A binder for this site has to satisfy several kinds of chemistry at once: nonpolar side chains on helices, polar groups beside them, and the exposed backbone of a cysteine-rich loop and its neighboring strands. Covering the nonpolar parts displaces water, but any polar group buried along the way needs a new partner. The target is an FlhC family transcriptional regulator from Burkholderiaceae, possibly a single domain of it, and the binder is a helical minibinder of 79 residues. All structures and shifts in binding described here are computed predictions, not laboratory observations.

Target sequence: MREIALAEHLIRLGARLQLLEAETHLSRDRLIKLYKEVKGVSPPRGMLPFSPDWFMNARPNIHSSLFHSIYRHVGAHIAANEERSTLRSLMKSYELYLETVTMHGEEPVLSFTRAWTLPRFFDSGVLTLNACACCGGRFIAHADAQQTGFVCGLCKTA

Starting binder: NKIKKIIKILKSFKKDEDKAIKELEEFIKKGELSKEEEFIFFIRFNSSNLSYYKLKKFISKISKYFSKDFIKRLIFFFN

Co-folded model of the target and the binder:
Amino acid sequence: MREIALAEHLIRLGARLQLLEAETHLSRDRLIKLYKEVKGVSPPRGMLPFSPDWFMNARPNIHSSLFHSIYRHVGAHIAANEERSTLRSLMKSYELYLETVTMHGEEPVLSFTRAWTLPRFFDSGVLTLNACACCGGRFIAHADAQQTGFVCGLCKTA
Amino acid sequence: NKIKKIIKILKSFKKDEDKAIKELEEFIKKGELSKEEEFIFFIRFNSSNLSYYKLKKFISKISKYFSKDFIKRLIFFFN
């Protein structure tokens, strides 16, 4: 019963078909039909490249680091033993991210599907939070051995 | 460059809180903050390792210069 409502919510957030297949128990055919009912068009075809390097570009770095801080805060609030607690945290965090950037007149740069990939990059150790050499703020960075000289997206735009 | 000035003011906060607050007040008094400037402040506060106590003290002195929604959102992320 709740599976369709979850998929509808994910679709409204802009989730791609690959995400919907990974996070729901609905068949591909049912997801395509539901996507069409909600969005009025068929789901986009093809896969987007989700390189961790994308998060190093100036505006992506700012927006993804903001999302990540929201996600960590929300995760502390949601009980870990709840069904789909990770997905629900991502969904709530993304809604808060959208509200925050639009409140400031900013266009969102981070899609929900890209936000959904971030926990895996942190869990695998590919990405980490690091202190910016210019401003001291903690932003998303590669977890490589060169920790000095990291410049965050905000300072790159200054 | 307003962005560089905002970053510089907030960078000094850990070293001298009272000085940073005074510099921020003088910056804000010169004119109303644009939405871009508010976003920069929000990003820098959100990326800092400030304690809840230090943030609360700072907010109490600057809250009148920011929108109510800005202050509510900032406090939410530190609680």

Each mutant carries changes to the binder and is compared with the running best, initially the starting design. The changes come in pairs, so an outcome belongs to both.

With F39Y+R73S, predicted affinity decreases sharply. The binder's Phe39 lies against the target's Ile62, Val101, His104 and Glu106, whereas tyrosine keeps only His104 and Glu106, perhaps because its hydroxyl suits nonpolar surroundings poorly. Ser73 hydrogen-bonds to the target's His104 but gives up arginine's salt bridge with Glu99 and its hydrogen bonds to Thr100 and the Leu96 backbone.

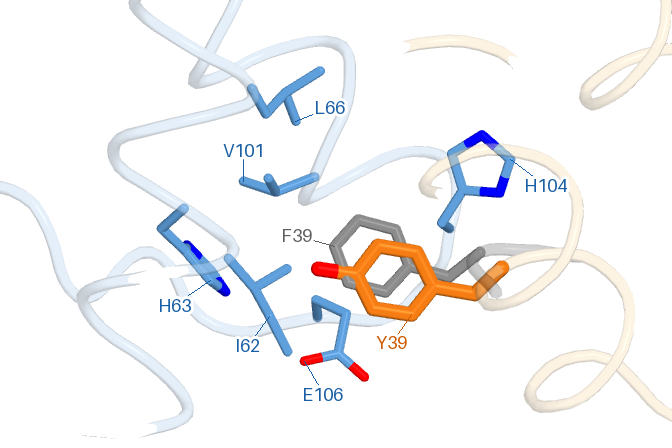
F39Y near the target's Ile62, Val101, His104 and Glu106, with the old side chain gray, the new one orange and target residues blue. Dashes in these pictures mark polar contacts in a single prediction; a bond that most other predictions lack is treated as absent in the text.

I40T+F70Y leaves computed binding about level and is not kept. Thr40, on the binder's third helix, still reaches the target's Leu154, as isoleucine does. Tyr70, on the fifth helix, adds the target's Met103 to the existing His104 contact, with no evident net benefit.

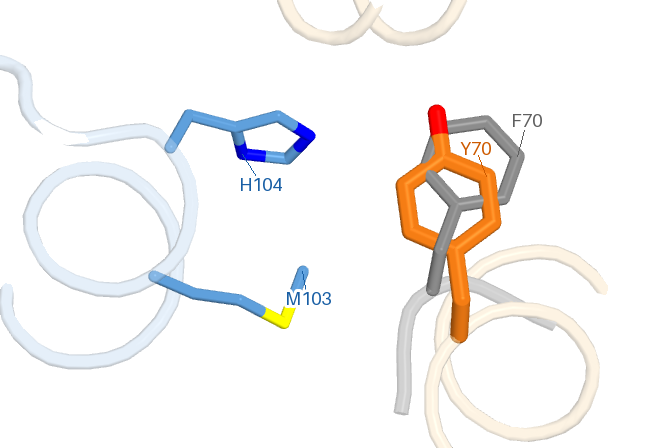
F70Y beside the target's Met103 and His104.

For N46L+F76Y, the modelled interaction is essentially unchanged, so the running best stands. Leu46 trades asparagine's hydrogen bond to the target's Ser69 for simple contact. Tyr76 keeps a backbone hydrogen bond to the target's His73 but loses the ring's packing against His73 and Leu96. Both positions appear to have some latitude.

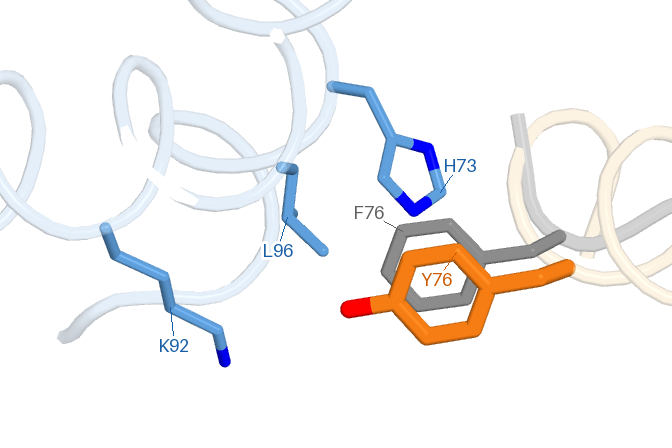
F76Y with the target's His73, Lys92 and Leu96.

N46H+F77L is inferior by the score. His46 preserves the hydrogen bond to the target's Ser69 and adds contact with Leu66. Leu77 still meets the target's Ile70 and lies against His73, but the backbone hydrogen bond to His73 disappears. That loss may contribute, although the effect of the larger residue at 46 cannot be separated from it.

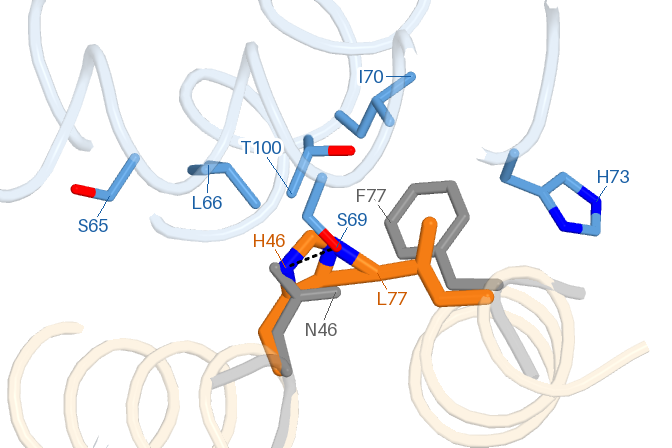
N46H and F77L among the target's Leu66, Ser69, Ile70 and His73.

Computed binding goes down steeply with E38L+S47T. Binder position 38 only grazes the target's His104, before and after. Thr47 retains serine's backbone pairing with the target's Arg138 and its contact with Phe139, but loses Gly137. A branch so near the backbone may fit awkwardly against this strand, yet the contacts hardly explain so large a drop.

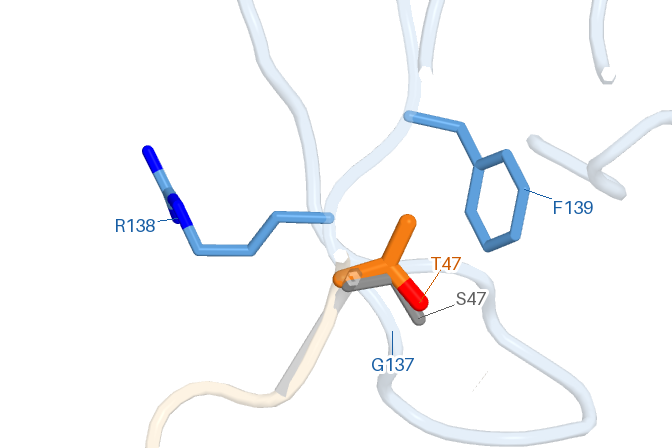
S47T against the target's Gly137, Arg138 and Phe139.

E36K+D69E is computed to be favorable and becomes the running best. Binder position 36 moves from the fringe of the target's His104 to the fringe of Glu106, where a positive charge plausibly suits better than a negative one. Glu69, one carbon longer than aspartate, settles against the target's Met103, and the binder's Asn49 gains contact with the target's Arg138.

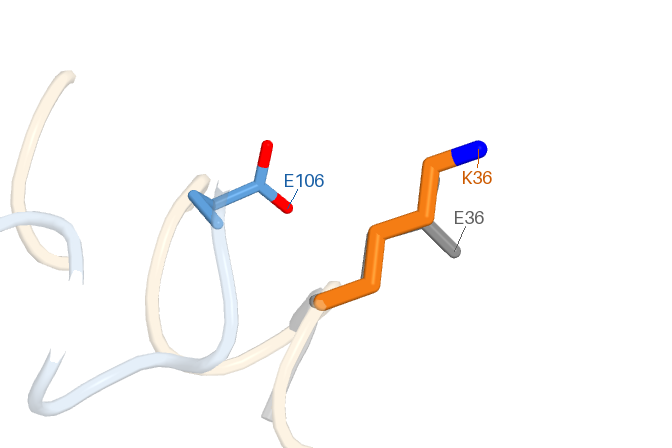
E36K near the target's Glu106.

Predicted affinity increases with K11R+I43V, and both changes are carried forward. Arg11, on the binder's first helix, lies along the target's Cys134 and Cys135, though without lysine's hydrogen bond to the Cys134 backbone. The smaller Val43 keeps the target's Ile62 and Phe139 while exchanging Leu66 for Leu154. The binder's Lys14 also gains a hydrogen bond to the target's Ala133 backbone, suggesting a closer fit along the cysteine-rich loop.

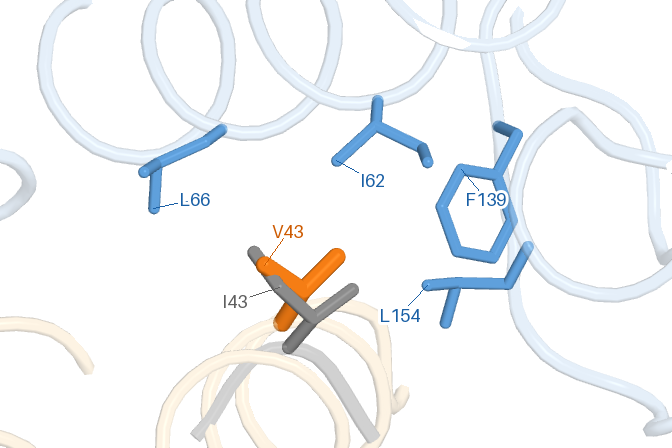
I43V among the target's Ile62, Leu66, Phe139 and Leu154.

Under R11Y+N79F, the modelled interaction gets much weaker. Tyr11 shifts toward the target's Gly136, away from Cys134, while Phe79, at the binder's end, loses the backbone hydrogen bond to the target's His77. The binder's Lys14 also lets go of the target's Ala133. A rigid ring may follow this loop less well than a flexible lysine or arginine.

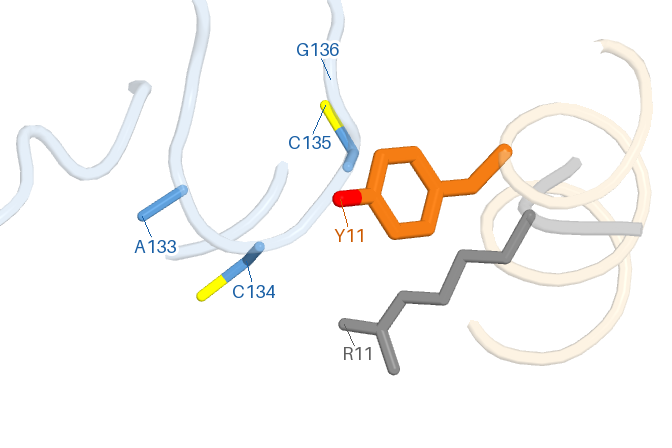
R11Y by the target's Cys134, Cys135 and Gly136, with the old binder laid onto the new pose.

I7L+E38W is computed to be strongly unfavorable. The binder's Ile7 touches the target's Leu154, Cys155 and Ala158, but leucine, the same size and differently branched, meets Cys135 instead. Trp38 makes no more of the target's His104 than glutamate does. The binder's Lys14 loses its hold on the loop, which suggests that the first helix is displaced.

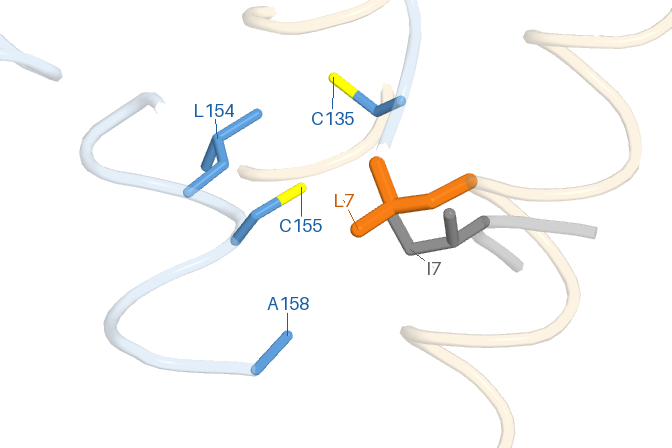
I7L near the target's Cys135, Leu154, Cys155 and Ala158, with the old binder laid onto the new pose.

R44A+R73A makes computed binding go down markedly. The binder's Arg44 hydrogen-bonds to the target's Cys135 backbone and touches Gly137. The binder's Arg73 forms a salt bridge with the target's Glu99 and a hydrogen bond to Thr100. Alanine can neither span these distances nor supply the polar groups, so both sets of interactions vanish.

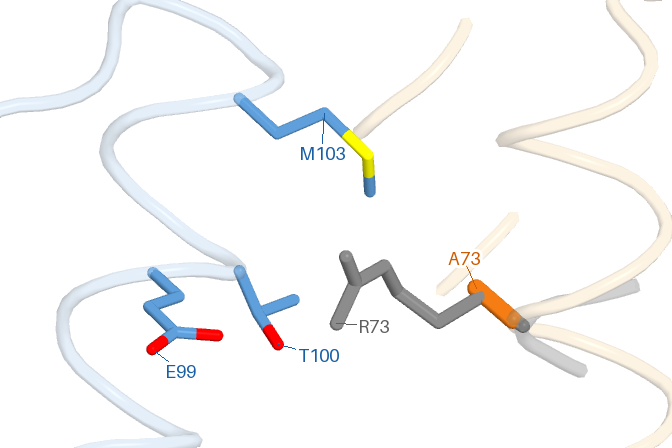
R73A facing the target's Glu99, Thr100 and Met103.

By the score, K14L+E38F is far inferior. The mutant has no reliably modelled placement on the target, so its contacts are unknown. Leucine lacks the amino group with which the binder's Lys14 can bond to the target's Ala133 backbone, and Phe38 adds bulk at a position that only skims the target. Either might be responsible.

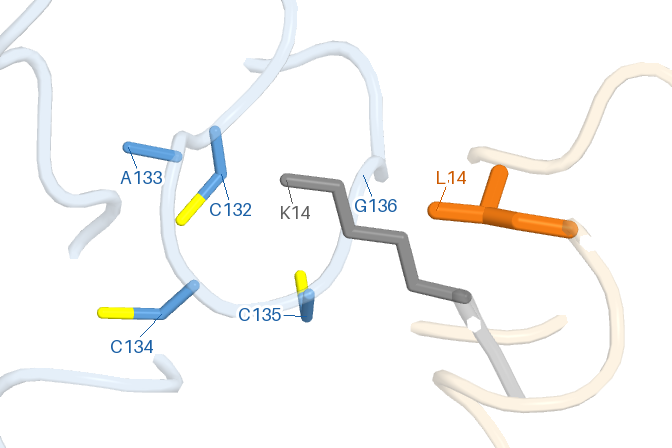
K14L beside the target's loop residues Ala133 to Gly136.

Predicted affinity decreases greatly for K35S+F39N, and here too the arrangement of the complex is uncertain. In the running best, the binder's Lys35 rests on the target's His104, and the binder's Phe39 spans the target's Ile62, Leu66, Val101, His104 and Glu106. Short polar replacements would probably leave much of this surface uncovered.

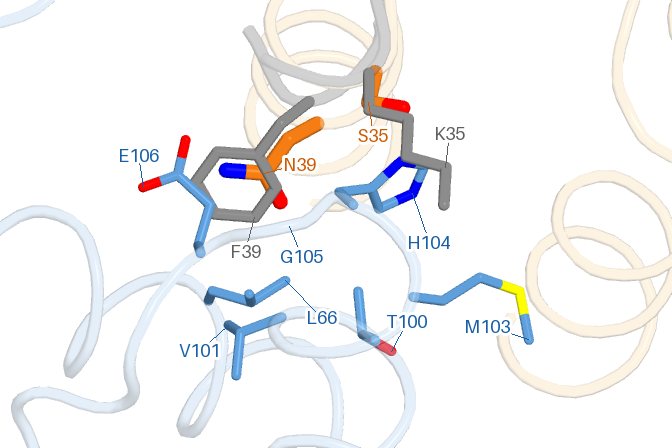
K35S and F39N near the target's Leu66, Val101, His104 and Glu106.

The modelled interaction gets far weaker with F42S+S47Y. Ser42 hydrogen-bonds to the target's His104 but surrenders the ring's contacts with Leu66 and Thr100. Tyr47 leaves the target's strand, losing the backbone pairing with Arg138, and only brushes Ser69 and His73. It may simply be too large for the space that serine occupies.

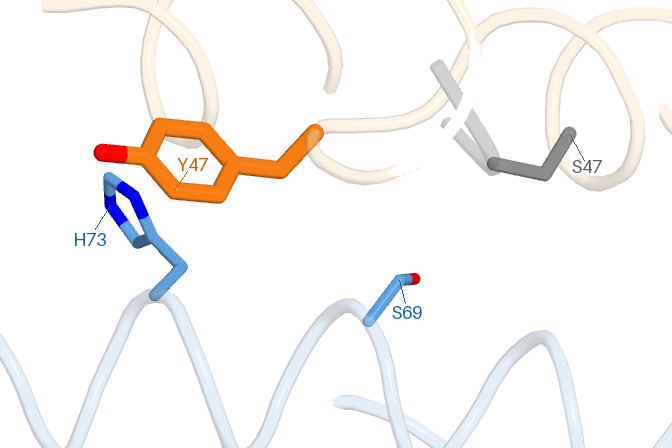
S47Y near the target's Ser69 and His73, with the old binder laid onto the new pose.

F39Q+S47D is computed to be highly unfavorable, and its binding geometry cannot be trusted. Gln39 makes a largely nonpolar contact polar, as the earlier asparagine does. Asp47 would bring a negative charge close to the target's backbone carbonyls, to which it cannot donate hydrogen bonds. These explanations rest on chemistry alone.

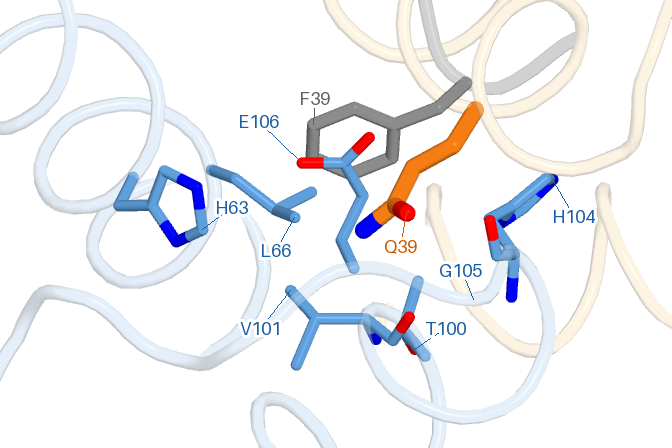
F39Q by the target's Leu66, Val101 and His104, with the mutant laid onto the earlier design's pose.

With R11K+E38A, predicted affinity holds roughly steady, and the running best is retained. Lys11 keeps the target's Cys134 but not Cys135, while Ala38 stays at the margin of the target's His104. Unless the changes offset each other, position 11 accepts either basic residue and position 38 does not need its charge.

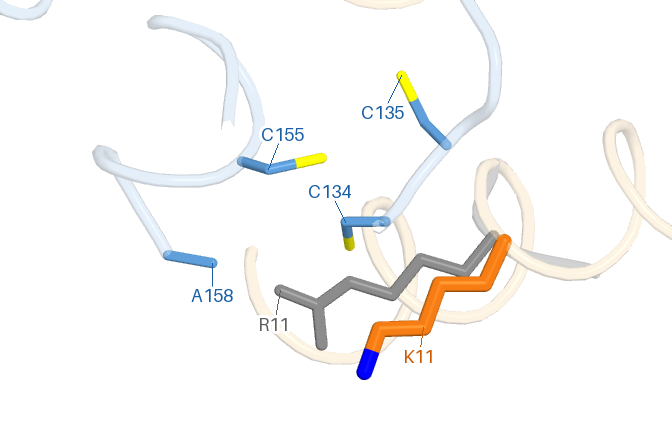
R11K beside the target's Cys134 and Cys135.

Computed binding goes down heavily for E38F+F70S. Phe38 does make contact with the target's His104, but the binder's Phe42 loses its own, as though the rings compete. Ser70 remains peripheral to the target's Met103 and His104, and removing its ring may also loosen the binder's fold. Farther away, the binder's Ile7 parts from the target's Leu154 and Cys155.

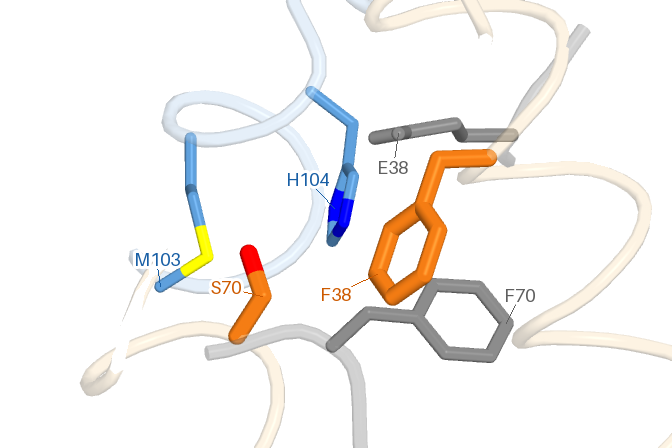
E38F and F70S around the target's Met103 and His104.

R44Q+R73K proves much inferior by the score. Gln44 still touches the target's Cys135 but no longer hydrogen-bonds to its backbone. Lys73 preserves the salt bridge with the target's Glu99 yet loses Thr100. Arginine's reach and its broad, hydrogen-donating tip seem to matter at one or both positions.

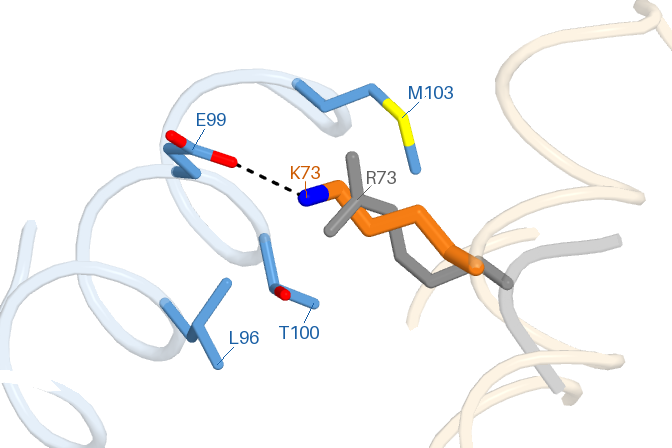
R73K opposite the target's Glu99, Thr100 and Met103.

With I40L+S47N, the modelled interaction gets stronger, making this mutant the running best. Leu40 maintains contact with the target's Leu154. Asn47 gives up serine's contacts with the target's Gly137 and Phe139, but keeps the backbone pairing with Arg138 and adds hydrogen bonds to the backbones of Ser65 and Arg138. Its neutral amide thus links a target helix to a strand, a plausible source of the gain. The binder's Lys36 also acquires a backbone hydrogen bond with the target's His104.

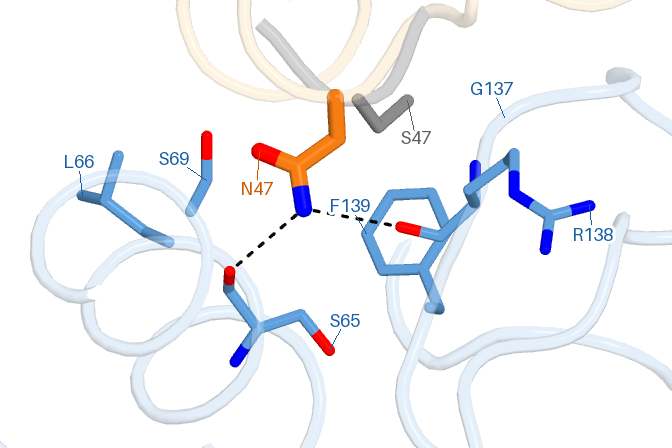
S47N between the target's Ser65 and Arg138.

N49Q+F70Y makes predicted affinity decrease substantially. Gln49, in a binder loop, touches the target's Arg138 just as asparagine does, and Tyr70 moves closer to the target's Met103 and His104. Meanwhile, the binder's Lys36 loses the target's His104 and Gly105. F70Y appears earlier in a neutral mutant, so Gln49 or the altered background may be involved, but the local contacts do not explain the drop.

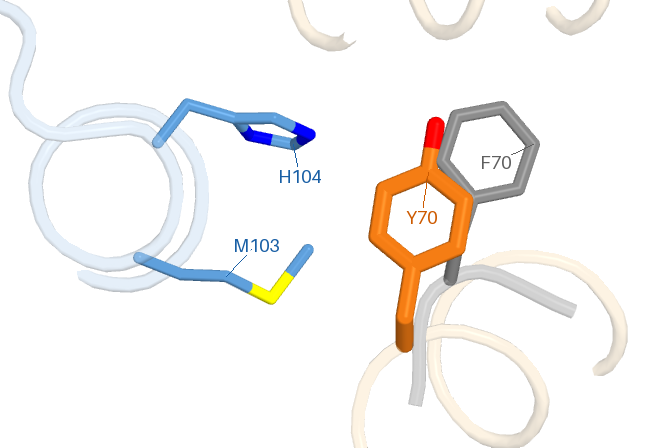
F70Y alongside the target's Met103 and His104.

The best design overall carries K11R+E36K+I40L+I43V+S47N+D69E. It is far superior to the start by the score, and its interface is predicted with confidence.

Final binder: NKIKKIIKILRSFKKDEDKAIKELEEFIKKGELSKKEEFLFFVRFNNSNLSYYKLKKFISKISKYFSKEFIKRLIFFFN

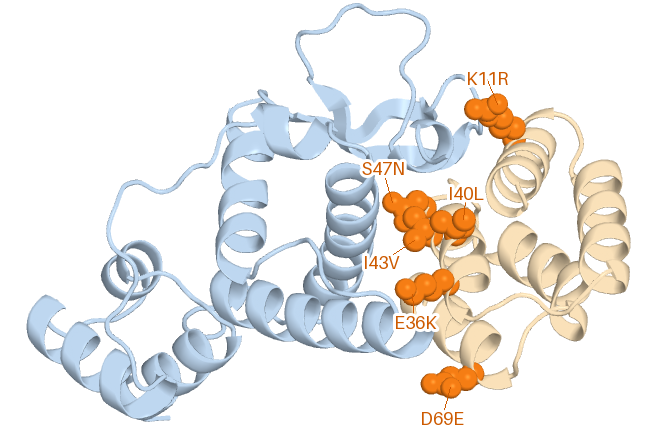
The final complex, with the target pale blue, the binder pale orange and side chains that differ from the start as orange spheres.

The predictions favor a nonpolar center on the binder's third helix. Phe39 and Phe42 cover the target surface around Leu66 and His104, while the aliphatic Leu40 and Val43 meet the target's Leu154. Around that center, they favor side chains that can donate hydrogen bonds: the binder's Lys14, Arg44 and Asn47 to the target's backbone, and the binder's Arg73 to the target's Glu99 and Thr100. At the edges, the preferred binder residues are isoleucine at 7, a flexible basic residue at 11, and Lys36 together with Glu69, while positions 46 and 76 appear more tolerant.

The predictions argue against polar replacements at binder positions 39 and 42, shortening the arginines at 44 and 73, large hydrophobic residues at 38, and threonine, tyrosine or aspartate at 47, although each was tested only alongside another change. Overall, they favor covering the target's nonpolar surface while giving its exposed backbone well-placed hydrogen-bond partners.